# Reading the interface of a minibinder and an SH3b domain-containing protein

The surface this binder covers on its target, an SH3b domain-containing protein, combines an aromatic patch on the strands, a tryptophan at the end of the chain and a largely polar rim. The 71-residue minibinder meets it with an N-terminal loop and two helices.

Target sequence: MMSRLRRLAGTAAAAAVVTGTMGASPAAAAAPPELPAAVQGMCSGTATDRVEVVVDKGYIRTGYYQSTSVVKTVYRGASLAFFDSVRNKYGNEWFKVQYSNRTNDWCGWIYTGSVW

Starting binder sequence: VAEEPGIEELDDAELREAIRYMRRAYRARRRKFRREGGGSPIKLRLVEAVRGRIESSEAELERQRRARRAA

Predicted complex (target, then binder):
């Protein structure tokens, strides 16, 4: 561990002590017929802007802390719809965003250091 | 779960280093904002997010120093 430099907080990727082997595997993994491995959904409300991922890997999470589960990994260049902003108890600002492809939508929180 | 080091978990040296890093990041974002025309509310919020973190970190550094002097 690079010491406490994880708090180089400005570096979402440096917080790559992103723990967790997050699969988005909420569903029962075994039986192939019942549920897809990832369950996604749209954000509530109306998007008011868009931001772009500017790090190699950005993480859309279930909450506005790096300890929360990853809903979806997104990559440099991905366009995200912006819905809301919150500042967590550590002083880090996170955006509520939606990532969409042709078949799915994912809603969650991304650290503002990962986007522009 | 105290997963991520909050600013209160950093010691004096770590806070100073983080503040220096964030000041460089703030200046870089401010330059980028200006190069892009300076009119985007979301980009301004992204610039201000870094400034806000700097201010919180500076306040915590001062709190720690005051606490050490009082001890």

All structures and outcomes here are computed predictions, untested by experiment. Each design makes its replacements in the working design, the best one so far, beginning with the starting sequence.

## The edges of the interface

Design 1 combines A2E in the binder's loop with E36D in helix 1. The short version: likely no change in predicted binding. As the pose shifts, position 2, previously without a steady partner, rests against target Y59 and makes a backbone hydrogen bond to Q66. The shorter binder D36 loses its hydrogen bond to target W116. Gain and loss may cancel, and neither replacement is kept.

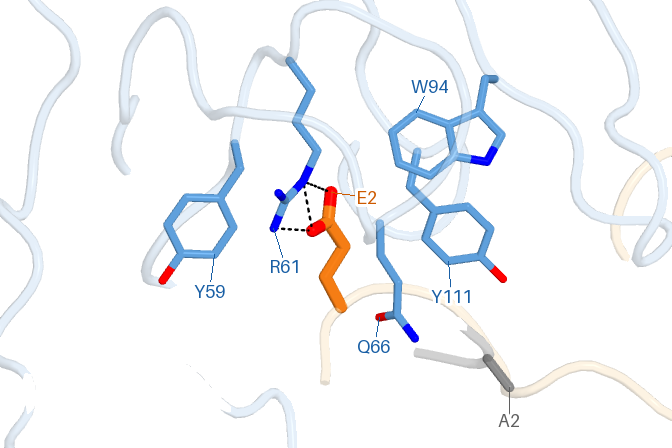
A2E near target Y59, Q66 and Y111, with the old side chain gray, the new one orange and target residues blue. In every panel, a dashed line is a polar contact in that particular model; only those that persist from model to model count as bonds in the text.

Design 2 pairs K32R in helix 1 with R45K in helix 2. Its predicted affinity comes out ahead of the working design's. Binder position 32 still leans on target W116. Position 45 keeps target F95 but gives up S85 and the salt bridge to E93, while the shifted pose brings binder E4 against target Y111. These contacts do not clearly explain the gain. Both replacements carry forward.

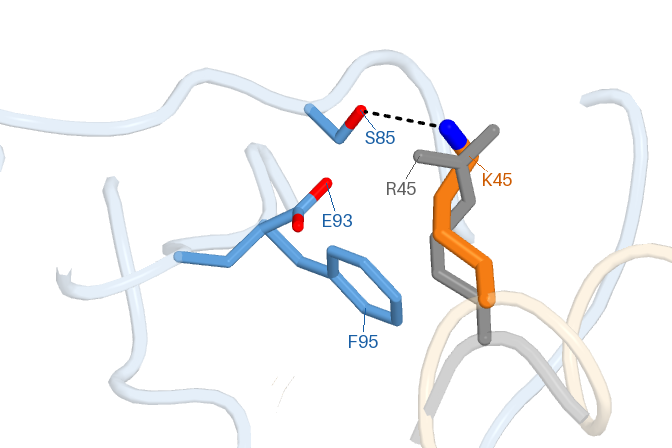
R45K beside target S85, E93 and F95.

Design 3 shortens neighboring loop acids with E3D and E4D. Relative to the working design, it is modelled as an equivalent binder. Position 3 exchanges its contacts, including a salt bridge to target R61, for a hydrogen bond to S67. Position 4 leaves target N92 and Y111 but still touches Q66. Binder K45 gains target F82, perhaps compensating. The working design stays.

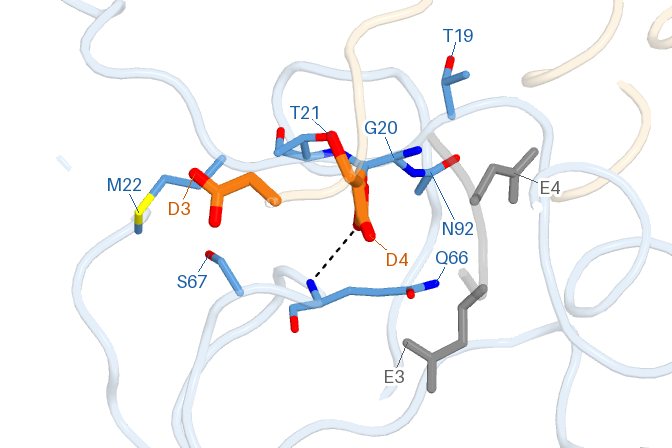
E3D and E4D with target Q66, S67 and N92.

Design 4 introduces E4Q and E36Y. Judged against the working design, the pair confers diminished predicted binding. Binder Q4 retains the backbone hydrogen bond to target Q66 but leaves N92 and Y111. The bulky, neutral tyrosine finds no lasting partner, whereas glutamate hydrogen-bonds to target W116. Either loss could matter, and both replacements are dropped.

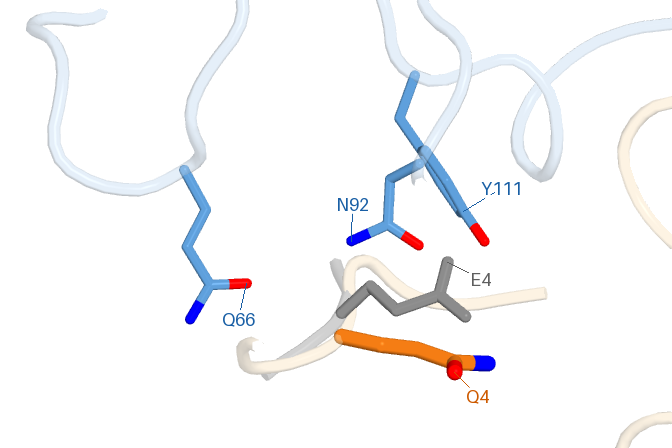
E4Q with target Q66, N92 and Y111.

## The aromatic patch and the terminal tryptophan

Design 5 makes E4S and P5T in the loop and I42L in helix 2. Together they weaken the modelled association and are set aside. Leucine covers the same target residues as isoleucine: D49, V51, F82 and F95. The loop changes more. Binder S4 only grazes target Y90, T5 has no steady partner, and binder E3 loses its salt bridge to target R61, which suggests a loosened loop.

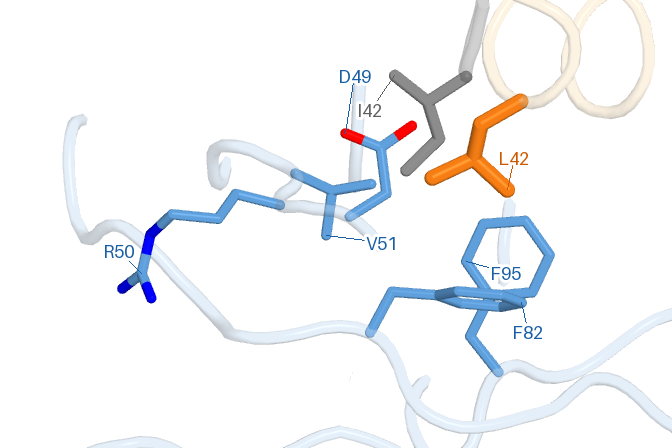
I42L among target D49, V51, F82 and F95.

Design 6 couples I42L with R29A in helix 1. In short, expect far worse binding. Binder L42 again preserves its contacts. Binder R29 hydrogen-bonds to the backbone of target T112 and V115 and lies against W116, while alanine merely brushes W116. Arginine's reach and hydrogen-bond donors suit exposed backbone carbonyls, so its removal is the likelier cause. Neither replacement stays.

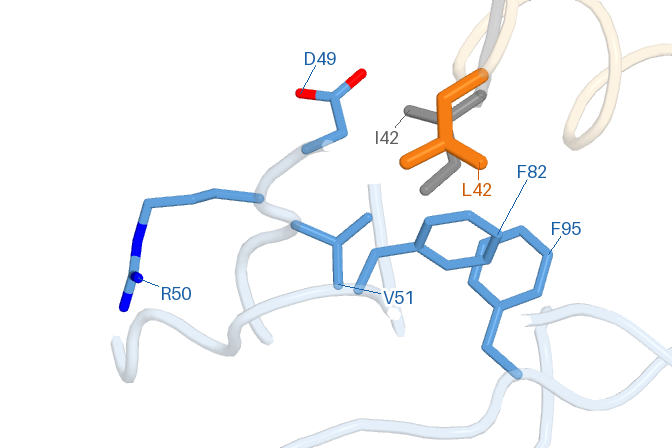
I42L with target D49, R50, V51, F82 and F95.

Design 7 brings together R29I, K43I and L46Y. Its computed affinity falls far behind the working design's, and it is discarded. No reliable pose emerges, so only the old contacts can guide us. Isoleucine side chains cannot supply the hydrogen bonds that binder R29 and K43 make to the target backbone. Tyrosine may also crowd the space binder L46 fills among target F95, T112, V115 and W116.

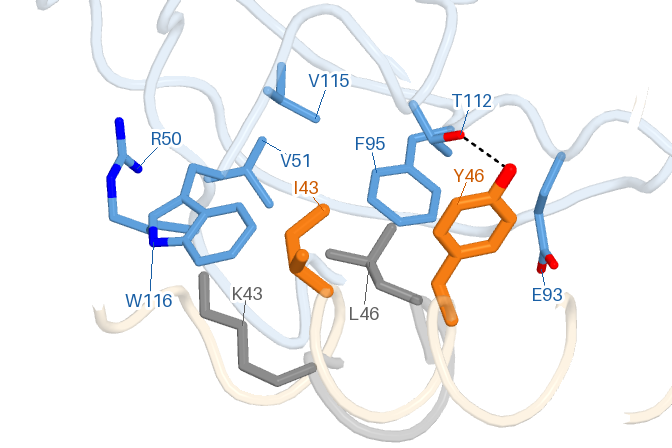
L46Y and K43I with target F95, T112, V115 and W116.

## The polar rim and the helix faces

Design 8 places E4R in the loop and R53A in helix 2. Relative to the working design, these make a better predicted binder. Binder R4 keeps the contacts with target Q66 and Y111 and now hydrogen-bonds to N92, just as position 53 gives up its own bond to that residue. The loop may be a better place from which to reach N92 with an arginine, though neither replacement is tested alone. Both join the working design.

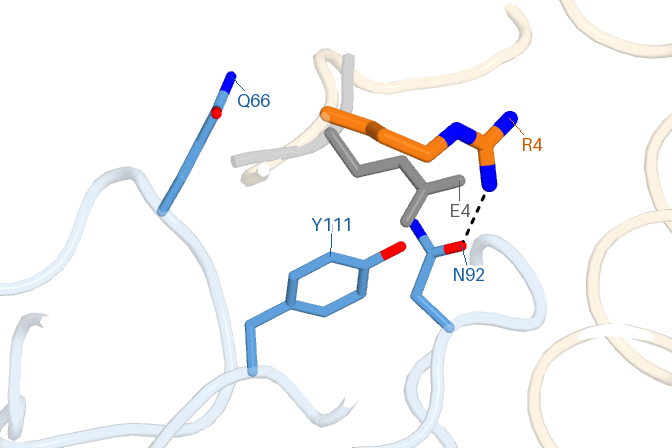
E4R beside target Q66, N92 and Y111.

Design 9 changes helix 2 with K45Q and V47Y. Judged against the working design, they confer greatly diminished predicted binding. Binder Q45 leaves target F82, keeps F95 and hydrogen-bonds to S85 and E93, while binder Y47 touches target W116 as valine does. The contacts alone do not explain so large a drop. Lost positive charge or added bulk might, and the pair is dropped.

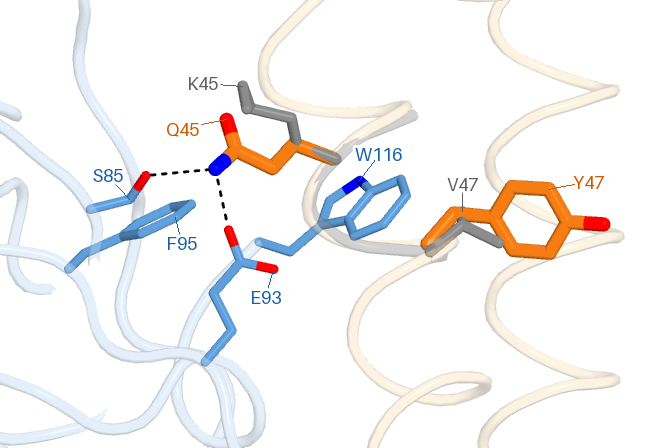
K45Q and V47Y with target S85, E93, F95 and W116.

Design 10 puts R32F in helix 1 and A49T in helix 2. They sharply weaken the computed association and are not kept. The new pose is too uncertain to read. In the working design, binder R32 rests on target W116 and binder A49 on target E93. A rigid ring or a branched threonine could fit these spots poorly.

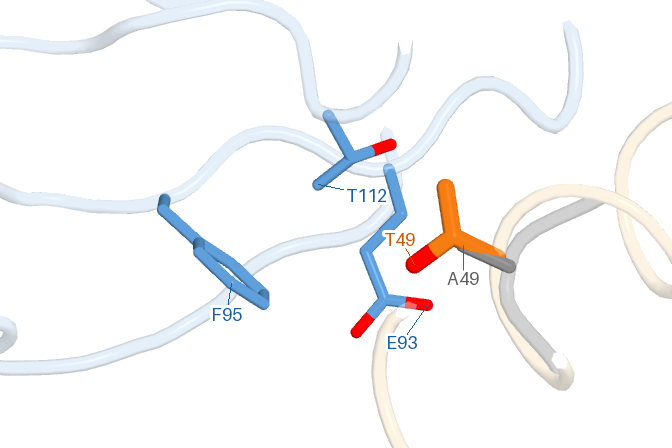
A49T near target E93, F95 and T112.

Design 11 combines R4G with S56E in helix 2. The short prediction: likely worse binding. Glycine loses the arginine's contacts with target Q66, N92 and Y111, and neighboring binder E3 lets go of target R61 and W94. Binder position 56 turns its hydrogen bond with target R87 into a salt bridge, which apparently does not make up for a looser loop. The working design stands.

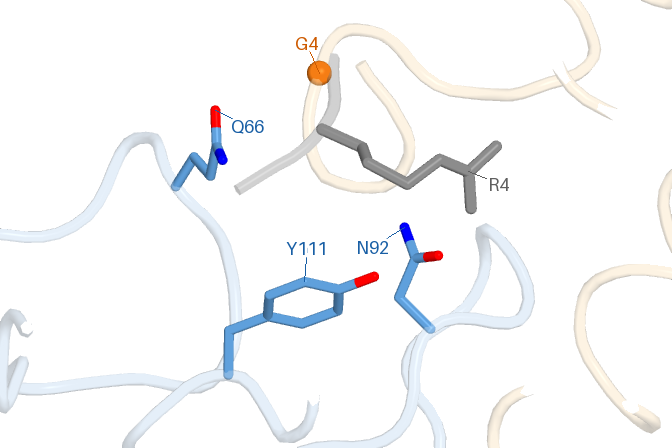
R4G with target Q66, N92 and Y111.

Design 12 carries A2I and K45L. Its modelled affinity comes out behind, so neither is retained. Binder position 2 loses a faint touch on target Y111, and binder L45 keeps target F95 but leaves F82. As with glutamine, leucine removes a positive charge near the acidic target E93, a plausible cost in both designs.

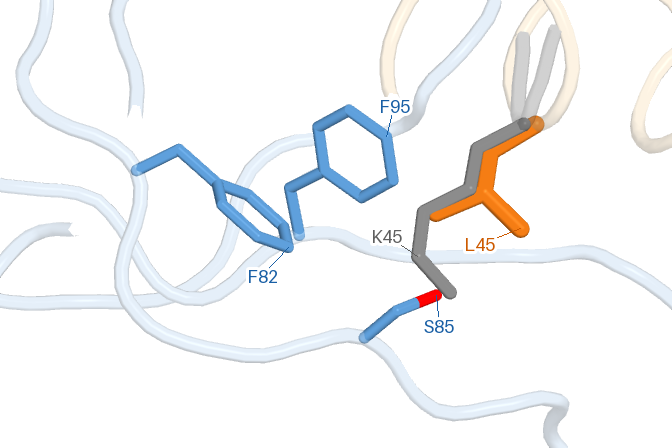
K45L beside target F82, S85 and F95.

## Around the target's C-terminal backbone

Design 13 makes A2L and R29S. Relative to the working design, it is a far poorer predicted binder and is set aside. In a shifted pose, binder L2 finds a backbone hydrogen bond to target T11. Serine, however, loses the bonds that binder R29 makes to the backbone of target T112, G113 and V115, and scarcely reaches W116. Polarity without length seems insufficient here.

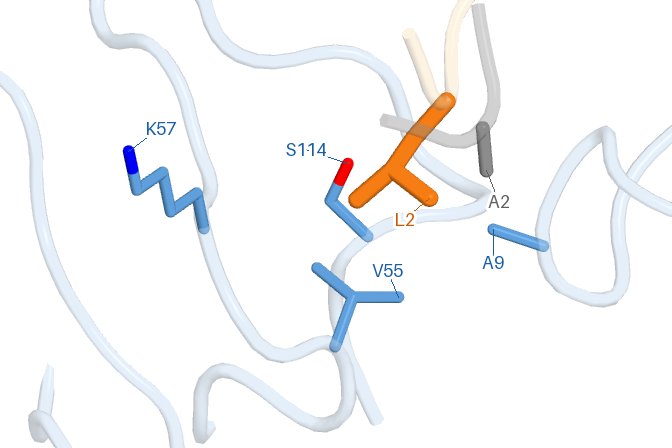
A2L with target A9, V55, K57 and S114.

Design 14 alters helix 1 with R29I and F33H. Judged against the working design, these confer much diminished computed binding, with no trustworthy pose. Both original side chains lie against target W116, and isoleucine cannot reproduce arginine's hydrogen bonds. This fits the other replacements of binder R29, although histidine may contribute. Neither carries forward.

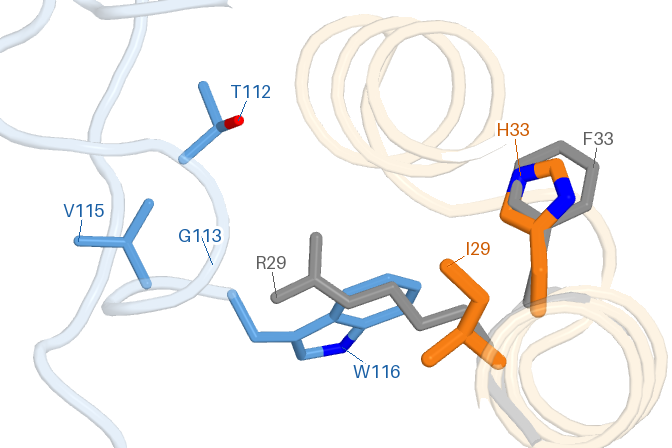
R29I and F33H near target T112, G113, V115 and W116.

Design 15 trims helix 2 with I42V and K43A. The pair greatly weakens the predicted association and is discarded. The binder cannot be placed with confidence. Its I42 ordinarily covers target D49, F82 and F95, and its K43 lies along target W116, so the smaller side chains may leave both patches underfilled.

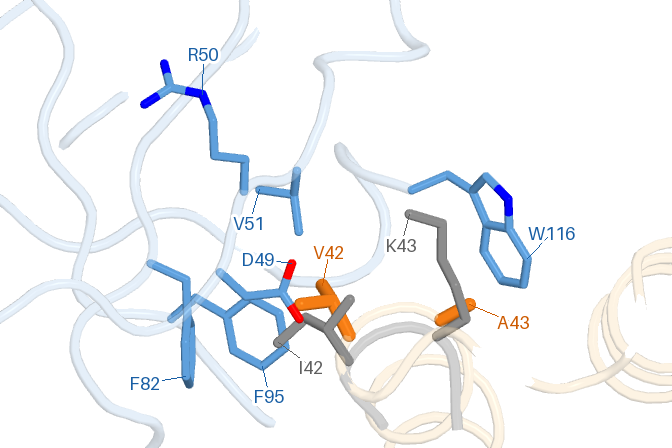
I42V and K43A with target D49, F82, F95 and W116.

## The target's Y90 turn and the wider interface

Design 16 makes G6P and E8D in the loop and A53S in helix 2. In brief, expect better binding. Binder P6 settles against target Y90, which glycine only skims, while binder D8 draws away from it. Binder S53 hydrogen-bonds to target N92 and the backbone of G91, both barely reached by alanine. Proline may steady the loop and the small hydroxyl may suit the turn, but the credit cannot be divided. All three are kept.

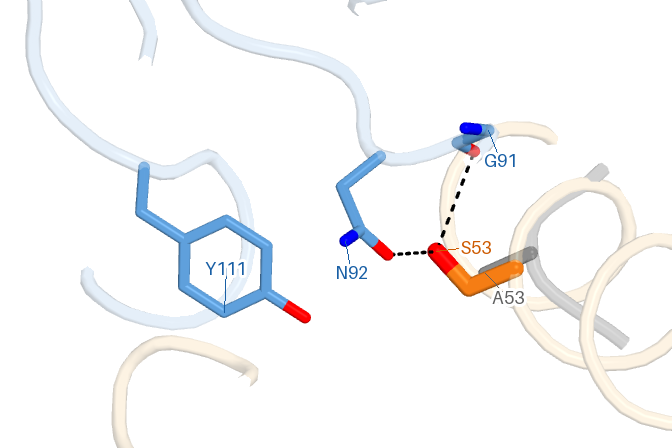
A53S beside target G91, N92 and Y111.

Design 17 combines R32A, F33N and S56E. Its predicted affinity comes out far behind the working design's. Binder A32 and N33 both touch target W116, and binder E56 forms a salt bridge with target R87. Elsewhere, binder V1 and R29 lose contacts with target G113, and binder R4 leaves target N92. The cost may therefore be spread across the interface. None of the replacements stays.

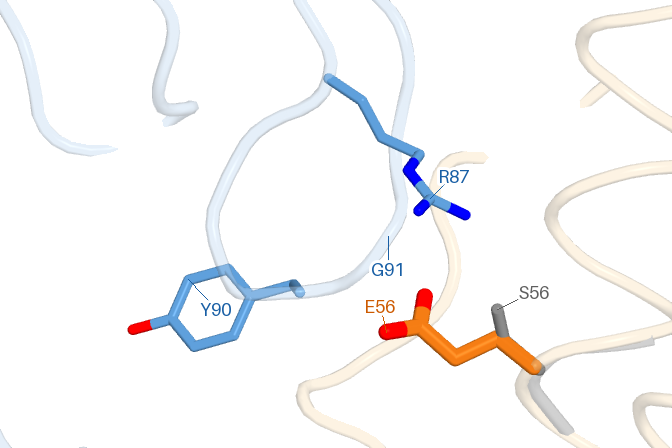
S56E with target R87, Y90 and G91.

Design 18 introduces E36K and I42F. Relative to the working design, they make a far poorer modelled binder, without a dependable pose. Lysine cannot accept a hydrogen bond from target W116 as glutamate can. Phenylalanine may overfill isoleucine's place among target D49, V51, F82 and F95. Both are dropped.

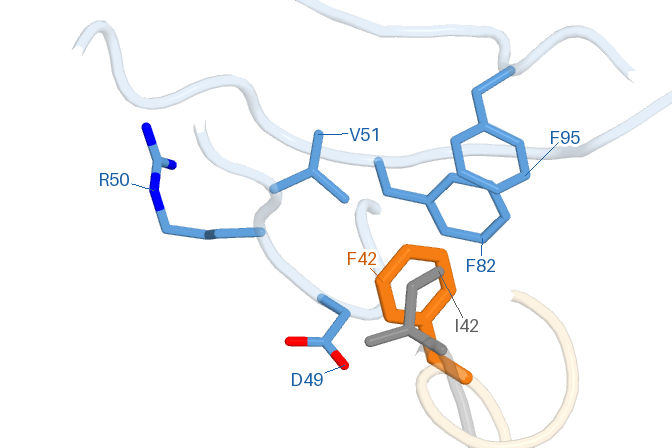
I42F among target D49, V51, F82 and F95.

Design 19 makes P5F and I7L in the loop and E55A in helix 2. They weaken the expected association and are not kept. Binder F5 grazes target Y111 instead of Q66, and binder L7 trades packing against target Y90 for a backbone hydrogen bond to N92. Position 55 has no steady partner either way. The rearranged loop gains other contacts, but binder V1 releases target G113, and the exchange appears unfavorable.

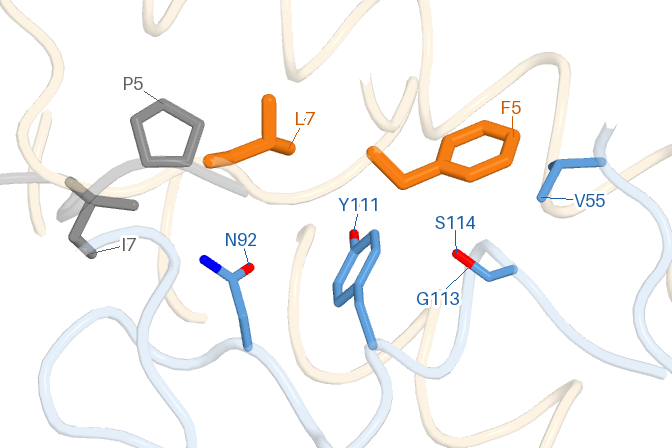
I7L and P5F with target N92, Y111 and G113.

## The interface as a whole

The best overall is design 16, predicted to bind far better than the start. It differs by E4R, G6P, E8D, K32R, R45K and R53S.

Final binder sequence: VAERPPIDELDDAELREAIRYMRRAYRARRRRFRREGGGSPIKLKLVEAVRGSIESSEAELERQRRARRAA

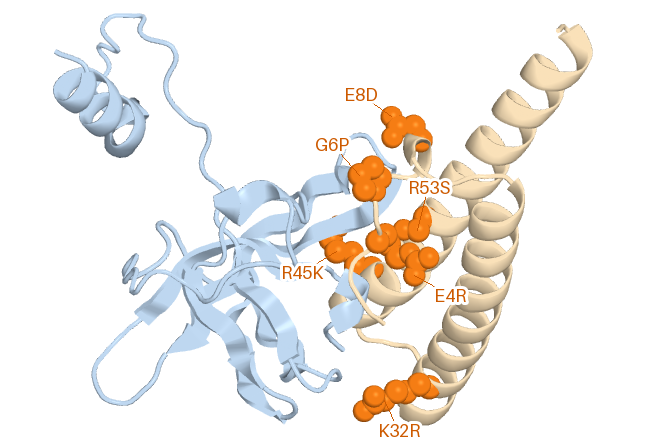
The final complex, with the target pale blue, the binder pale orange and side chains that differ from the start as orange spheres.

Because replacements always come in groups, the preferences of single positions are inferences. The predictions favor surrounding target W116 with binder R29, R32, E36, K43, L46 and V47. Arginine at 29 has the most consistent support: it reaches the target's C-terminal backbone, and every design without it fares far worse. At 36, an acid is preferred. Over the target's aromatic patch, the predictions favor medium aliphatic side chains at binder positions 42 and 46, with a positive residue at 45 and a small one at 49 near target E93.

At the rim, they favor binder E3 beside target R61, arginine at 4 against target N92 and Y111, proline at 6 and isoleucine at 7 on target Y90, and serine at 53 by target G91 and N92. They disfavor designs that put new aromatic rings on the contacting helix faces, trim positions 42 and 43 together, or detach the loop, even when a new hydrogen bond or salt bridge appears in exchange.